The target was an HTH cro/C1-type domain-containing protein from Aerococcaceae.

Target sequence: MSVVSRLRKYKGMTQTDMANHLGISLQAYWKKEKGLTPFSDREKVVVRNFFNDEFPGITIDDIFFNDKVPKVEYINSD

Starting nanobody (VHH), numbered sequentially: QVQLVESGGGLVQAGGSLRLSCAASGRTLDGYVVGWFRQAPGKEREFVAAILWIVGRTYYADSVKGRFTISRDNAKNTVYLQMNSLKPEDTAVYYCAARDWKFGRLTPETADYWGQGTQVTVSS

All structures were computer models, and effects on binding were predicted from them rather than measured.

## Mutant 1

The binder received glutamine in place of Asp30, glutamate in place of Gly31, threonine in place of Gly56 and aspartate in place of Trp101. Together these were predicted to impair binding severely relative to the starting design, which remained the parent. No reliable complex emerged. In the parent, CDR3 Trp101 lay against target Phe55 and Ile58 and hydrogen-bonded to the backbone of target Pro56. Aspartate probably suited that nonpolar patch poorly, although its effect was not isolated.

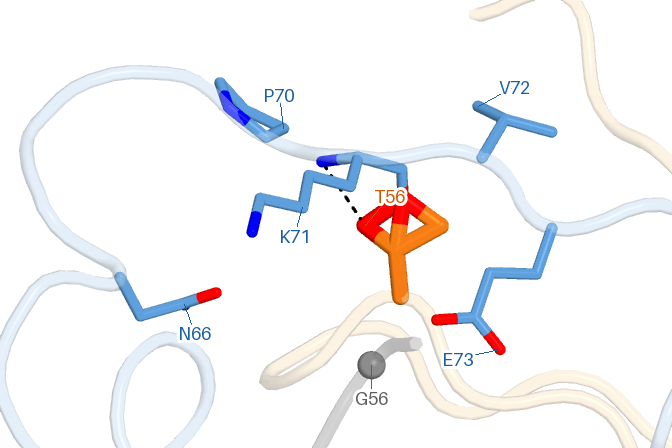
Threonine (orange, new) in place of Gly56 (gray, old), with target residues in blue, including Asn66 and Lys71. Here and below, any dashes link polar atoms that lie close in one sampled model; the text goes by what most predictions agree on, which may be fewer bonds.

## Mutant 2

Glycine in place of Asp30, phenylalanine in place of Gly31, leucine in place of Ile54 and glutamine in place of Gly56 were predicted to impair binding greatly. In a shifted pose, binder Phe31 met target Tyr10 and Phe55. Leu54, however, lost the contacts that isoleucine had made with those same rings, keeping target Arg6 and Leu7 and adding Val3. The loss could not be assigned to one mutation.

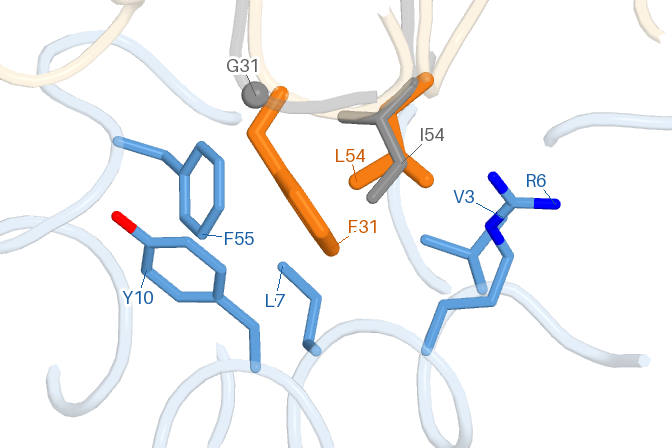
Leucine in place of Ile54 and phenylalanine in place of Gly31 near target Leu7, Tyr10 and Phe55, with the parent overlaid on the new pose.

## Mutant 3

Valine in place of Ile54, in CDR2, left predicted binding essentially unchanged, and the parent was kept. The shorter side chain retained target Arg6, Leu7 and Phe55 but no longer reached Tyr10. As the pose shifted, binder Lys102 gained contact with target Glu54, which may have offset that loss.

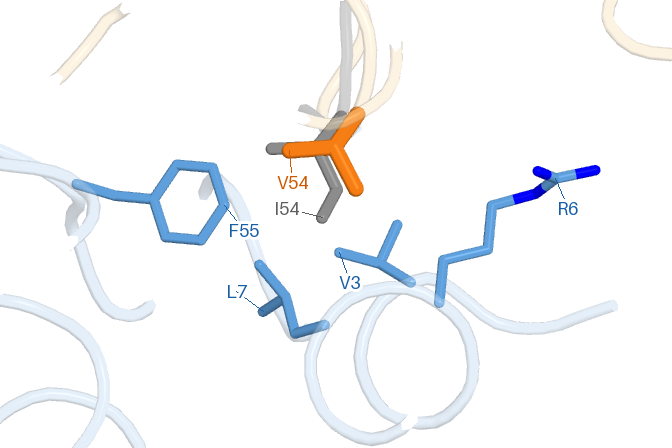
Valine in place of Ile54 near target Arg6, Leu7 and Phe55, with the parent overlaid on the new pose.

## Mutant 4

This mutant carried isoleucine in place of Asp30, methionine in place of Gly31, threonine in place of Ile54 and leucine in place of Gly56. The set was predicted to impair binding sharply, and the binder could not be placed with confidence. Polar threonine may have been a poor match for the largely hydrophobic site around target Leu7 and Phe55, but the other mutations could also have been responsible.

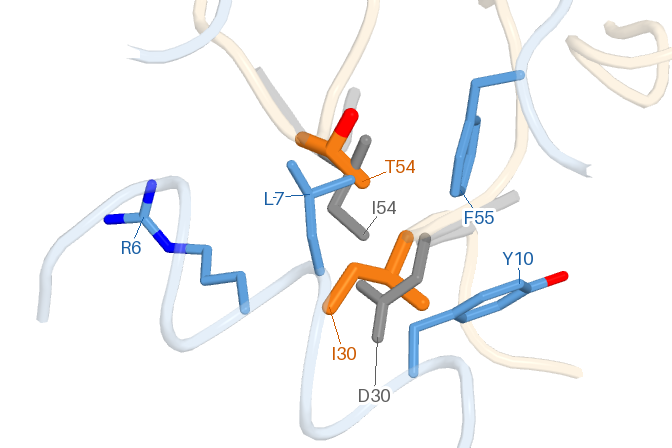
Threonine in place of Ile54 and isoleucine in place of Asp30, overlaid on the parent's pose, with target Arg6, Leu7, Tyr10 and Phe55.

## Mutant 5

Histidine in place of Arg57 was predicted to impair binding. This CDR2 arginine had formed a salt bridge with target Asp62. In a shifted pose, histidine hydrogen-bonded to that aspartate and rested against target Asn66. Being shorter and mostly uncharged, it apparently could not make up for the lost ion pair.

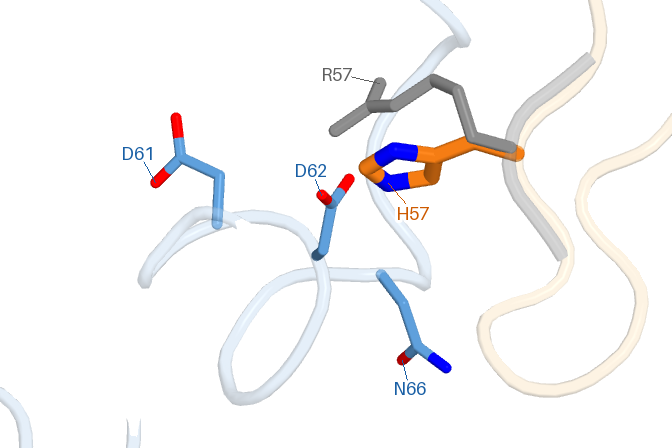
Histidine in place of Arg57 near target Asp62 and Asn66, with the parent overlaid on the new pose.

## Mutant 6

With alanine in place of Gly31, tyrosine in place of both Arg57 and Trp101, and glutamate in place of Lys102, predicted binding was greatly impaired. There was no dependable pose to inspect. The mutations removed the charged partner of target Asp62 and the indole beside target Phe55, and reversed a charge near target Pro56. Any of these might have mattered.

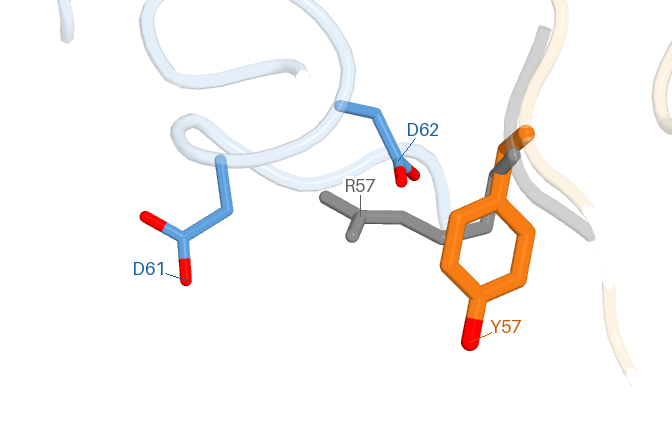
Tyrosine in place of Arg57, overlaid on the parent's pose, with target Asp61 and Asp62.

## Mutant 7

On its own, histidine in place of Val55 was predicted to impair binding severely. The CDR2 valine had nestled against target Val3, Ile58 and Asp62 while its backbone hydrogen-bonded to target Asn66. The mutant gave no trustworthy complex, suggesting that this site could not accommodate a larger, more polar ring.

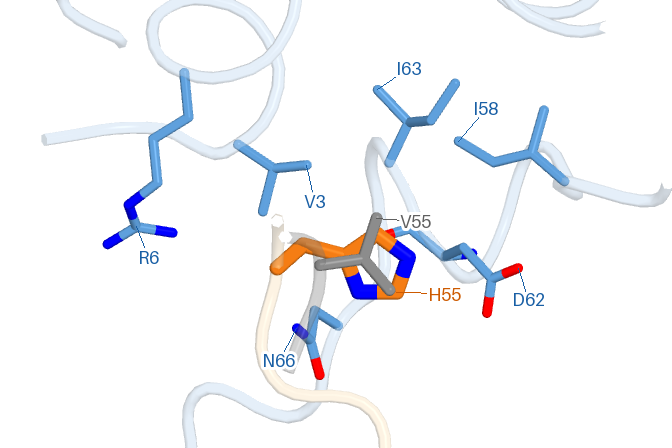
Histidine in place of Val55, overlaid on the parent's pose, with target Val3, Ile58, Asp62 and Asn66.

## Mutant 8

Methionine in place of Ile54 was predicted to improve binding, and this mutant became the parent. Methionine touched the same target residues as isoleucine: Arg6, Leu7, Tyr10 and Phe55. Its flexible, unbranched chain may have fitted them more closely. Binder Arg57 also gained a hydrogen bond to the backbone of target Gly57.

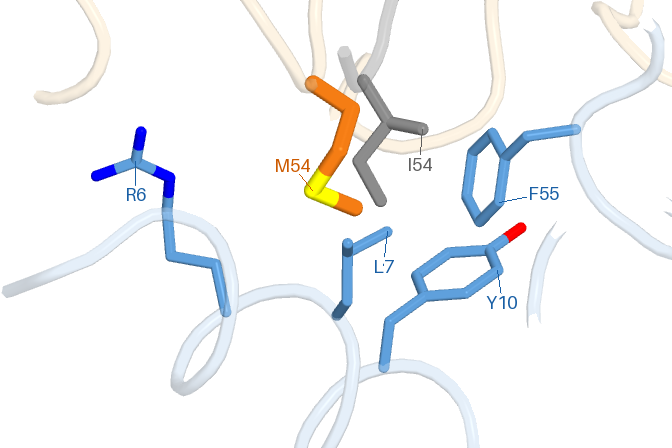
Methionine in place of Ile54, with target Arg6, Leu7, Tyr10 and Phe55.

## Mutant 9

Introducing phenylalanine in place of Gly56 was predicted to impair binding. The CDR2 glycine had made no consistent contact, whereas the ring lay against target Arg6 and Asn66 in a shifted pose. The added contact evidently came at a cost, perhaps because the loop relied on glycine's small size or backbone freedom.

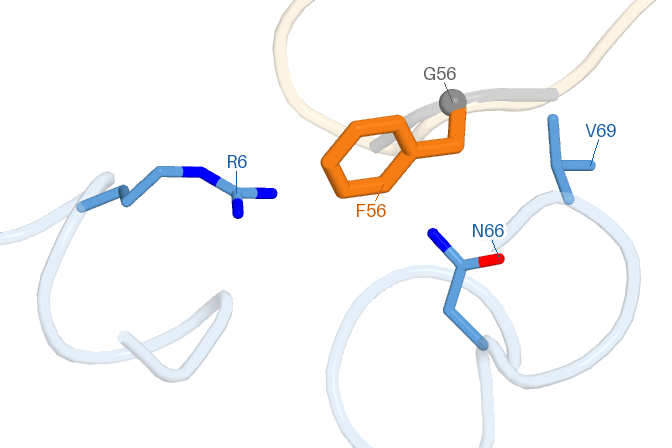
Phenylalanine in place of Gly56 near target Arg6 and Asn66, with the parent overlaid on the new pose.

## Mutant 10

Histidine in place of Tyr59, also in CDR2, was predicted to improve binding and was carried forward alongside Met54. Neither side chain engaged the target consistently, so the contacts did not explain the gain.

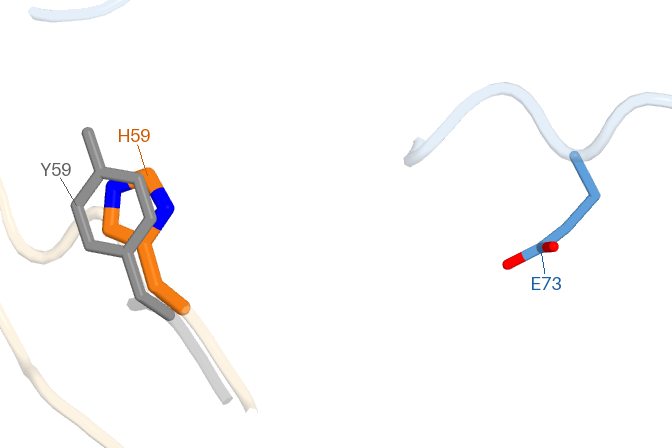
Histidine in place of Tyr59, with target Glu73.

## Mutant 11

Tyrosine in place of both Val55 and Trp101, asparagine in place of Arg57 and methionine in place of Lys102 were together predicted to impair binding greatly. The binder's position was uncertain. In the current parent, Lys102 formed a salt bridge with target Glu54, and Arg57 another with target Asp62. The mutant lost both positive charges and altered both side chains lying against target Ile58, leaving the individual effects unresolved.

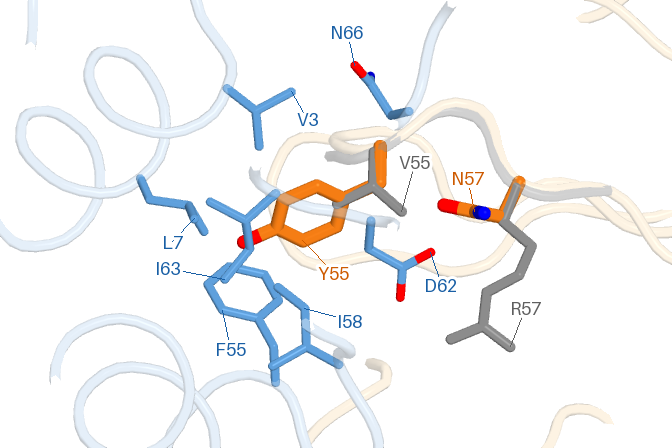
Tyrosine in place of Val55 and asparagine in place of Arg57, overlaid on the parent's pose, with target Ile58, Asp62 and Asn66.

## Mutant 12

Asparagine in place of Asp100 made no appreciable difference to predicted binding, and the parent stood. This CDR3 position had no persistent target contact before or after, consistent with its charge mattering little.

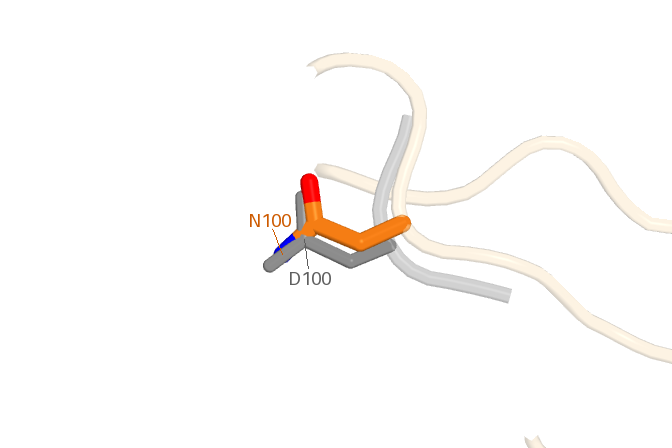
Asparagine in place of Asp100, with no target residue near enough to show.

## Mutant 13

With leucine in place of Trp101, binding was predicted to be severely impaired, and no reliable pose was found. Leucine is hydrophobic but lacks both the broad ring that had covered target Phe55 and Ile58 and a side-chain donor for the backbone of target Pro56. Hydrophobicity alone therefore seemed insufficient here.

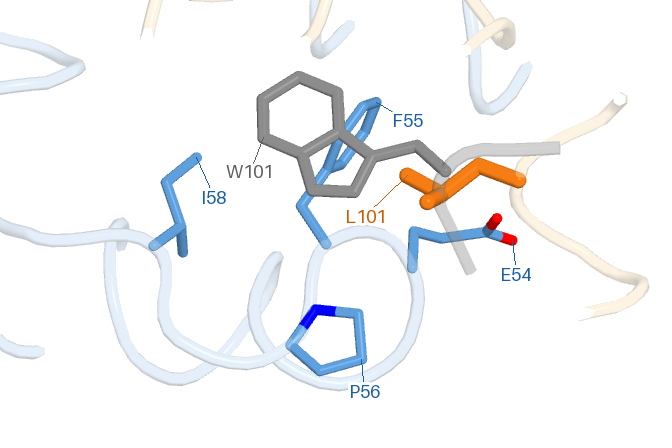
Leucine in place of Trp101, with target Phe55, Pro56 and Ile58.

## Mutant 14

Valine in place of Met54 was predicted to impair binding. The position lost its contact with target Tyr10 and the backbone hydrogen bond that it made to target Arg6 in this parent. The pose shifted, and binder framework residue Asn74 gained packing and a hydrogen bond with that arginine, apparently without compensating. The result agreed with the earlier order, in which valine matched isoleucine and methionine surpassed it.

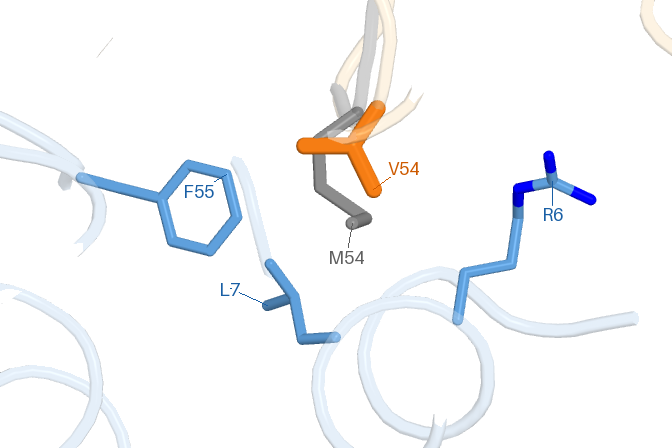
Valine in place of Met54 near target Arg6, Leu7 and Phe55, with the parent overlaid on the new pose.

## Mutant 15

Tyrosine in place of Lys102, in CDR3, was predicted to impair binding strongly. The ring spread across target Asp53, Glu54 and Pro56, but the salt bridge to Glu54 disappeared. At this acidic site, a positive charge appeared to be worth more than broader contact.

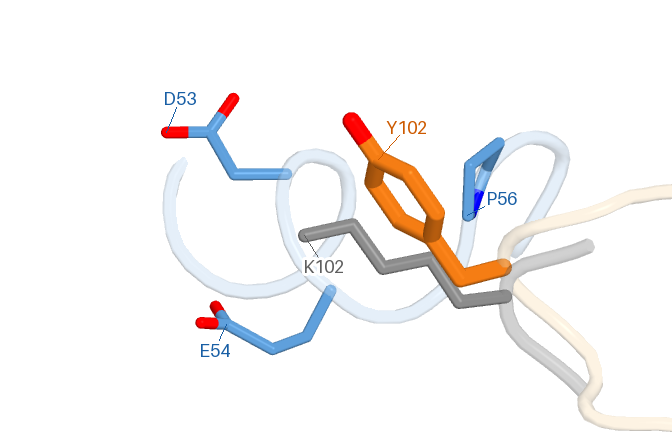
Tyrosine in place of Lys102, with target Asp53, Glu54 and Pro56.

## Mutant 16

For asparagine in place of Lys102, the prediction was again a large impairment of binding. Asparagine still touched target Glu54 but could not form an ion pair. That two neutral side chains of very different size both fared badly pointed to the lost charge as the likely cause.

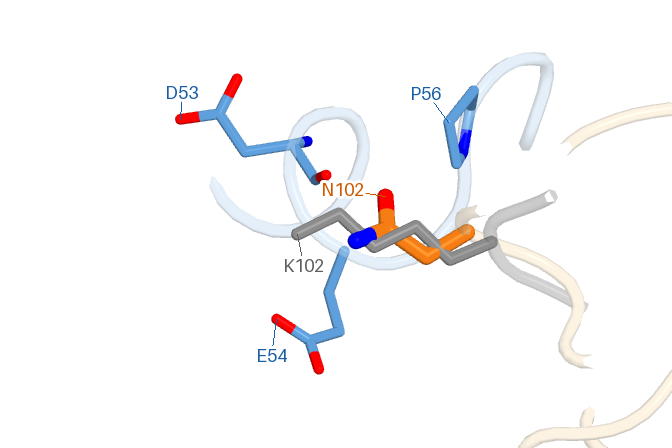
Asparagine in place of Lys102, with target Asp53, Glu54 and Pro56.

## Mutant 17

Alanine in place of Gly31, tyrosine in place of Arg57, methionine in place of Thr58 and isoleucine in place of Trp101 were predicted to impair binding greatly. The binder adopted a different pose. Its Tyr57 took over tryptophan's former site at target Phe55 and Pro56, while Ile101 moved to target Arg6 and Tyr10. Losing the arginine and tryptophan anchors together may have allowed this rearrangement.

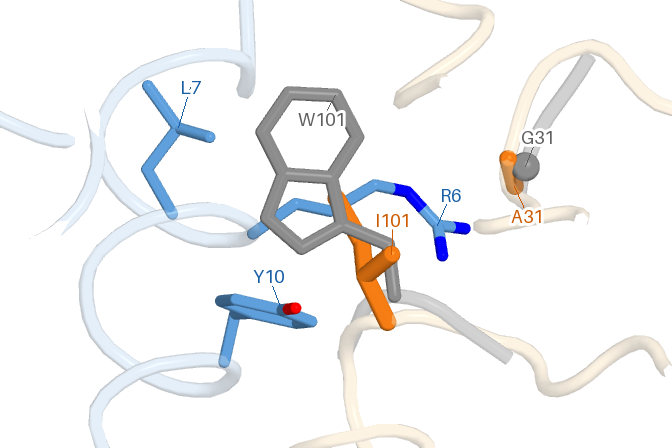
Isoleucine in place of Trp101 and alanine in place of Gly31 near target Arg6 and Tyr10, with the parent overlaid on the new pose.

## Mutant 18

Phenylalanine in place of both Leu52 and Trp53, valine in place of Met54 and asparagine in place of Asp100 were predicted to improve binding, and all were retained. Neither phenylalanine made lasting target contact, and Asn100 only grazed target Tyr10. Val54 again gave up target Tyr10 and the backbone hydrogen bond to target Arg6.

As the pose shifted, binder Thr28 settled against target Tyr10, binder Asp30 moved from that tyrosine to target Arg6, and binder Asn74 also met the arginine. Binder Val55 lost target Ile58, and binder Arg57 lost its bond to target Gly57. Alone, Val54 had been unfavorable in this parent and Asn100 neutral, so the phenylalanines may have reshaped CDR2, although they were never tested separately.

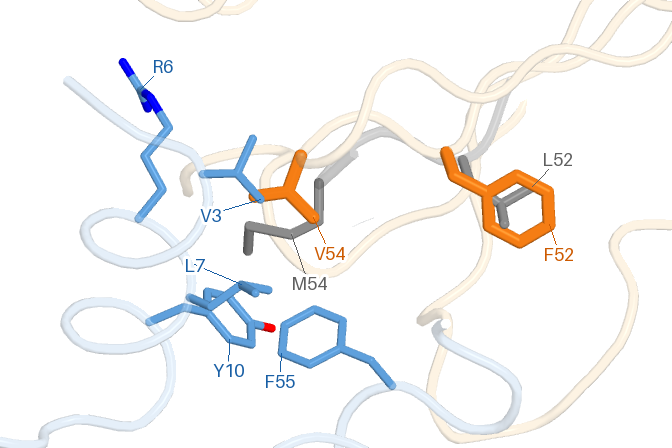
Valine in place of Met54 and phenylalanine in place of Leu52, with target Arg6, Leu7, Tyr10 and Phe55.

## Final design and target preferences

Mutant 18 was the best design overall, with a confidently modelled interface and a large predicted improvement in binding over the start. Its new residues were Phe52, Phe53, Val54, His59 and Asn100.

Final sequence: QVQLVESGGGLVQAGGSLRLSCAASGRTLDGYVVGWFRQAPGKEREFVAAIFFVVGRTHYADSVKGRFTISRDNAKNTVYLQMNSLKPEDTAVYYCAARNWKFGRLTPETADYWGQGTQVTVSS

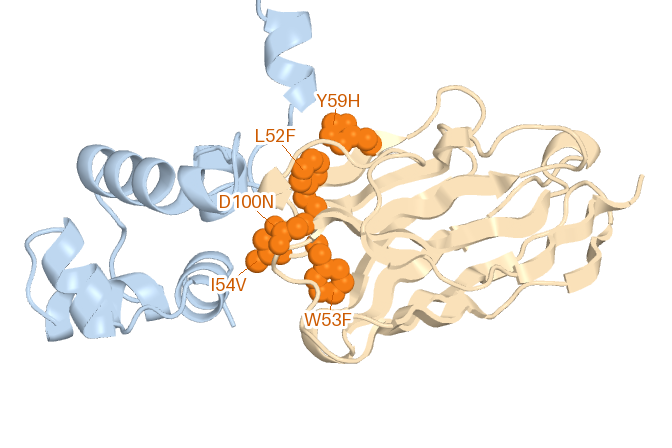
The final complex, with the target pale blue, the binder pale orange and side chains that differ from the start as orange spheres.

The predictions favored hydrophobic contacts around target Phe55, supported by complementary charges. Binder position 101 called for tryptophan, which covered target Phe55 and Ile58 and hydrogen-bonded to the Pro56 backbone. Position 54 suited a nonpolar side chain against target Arg6, Leu7 and Phe55: methionine was best as a single mutation, while valine served in the final combination. Compact Val55 sat against target Asp62, its backbone bonded to target Asn66. Binder Arg57 and Lys102 formed salt bridges with target Asp62 and Glu54, respectively. In CDR1, Asp30 paired with target Arg6 and Thr28 met target Tyr10, though neither was tested alone.

The changes to avoid, according to the models, were removing the positive charge at binder position 57 or 102, replacing Trp101 with a smaller side chain, and placing bulky rings at 55 or 56. Extra contact did not by itself improve predicted binding, whereas His59 did so without any consistent contact with the target.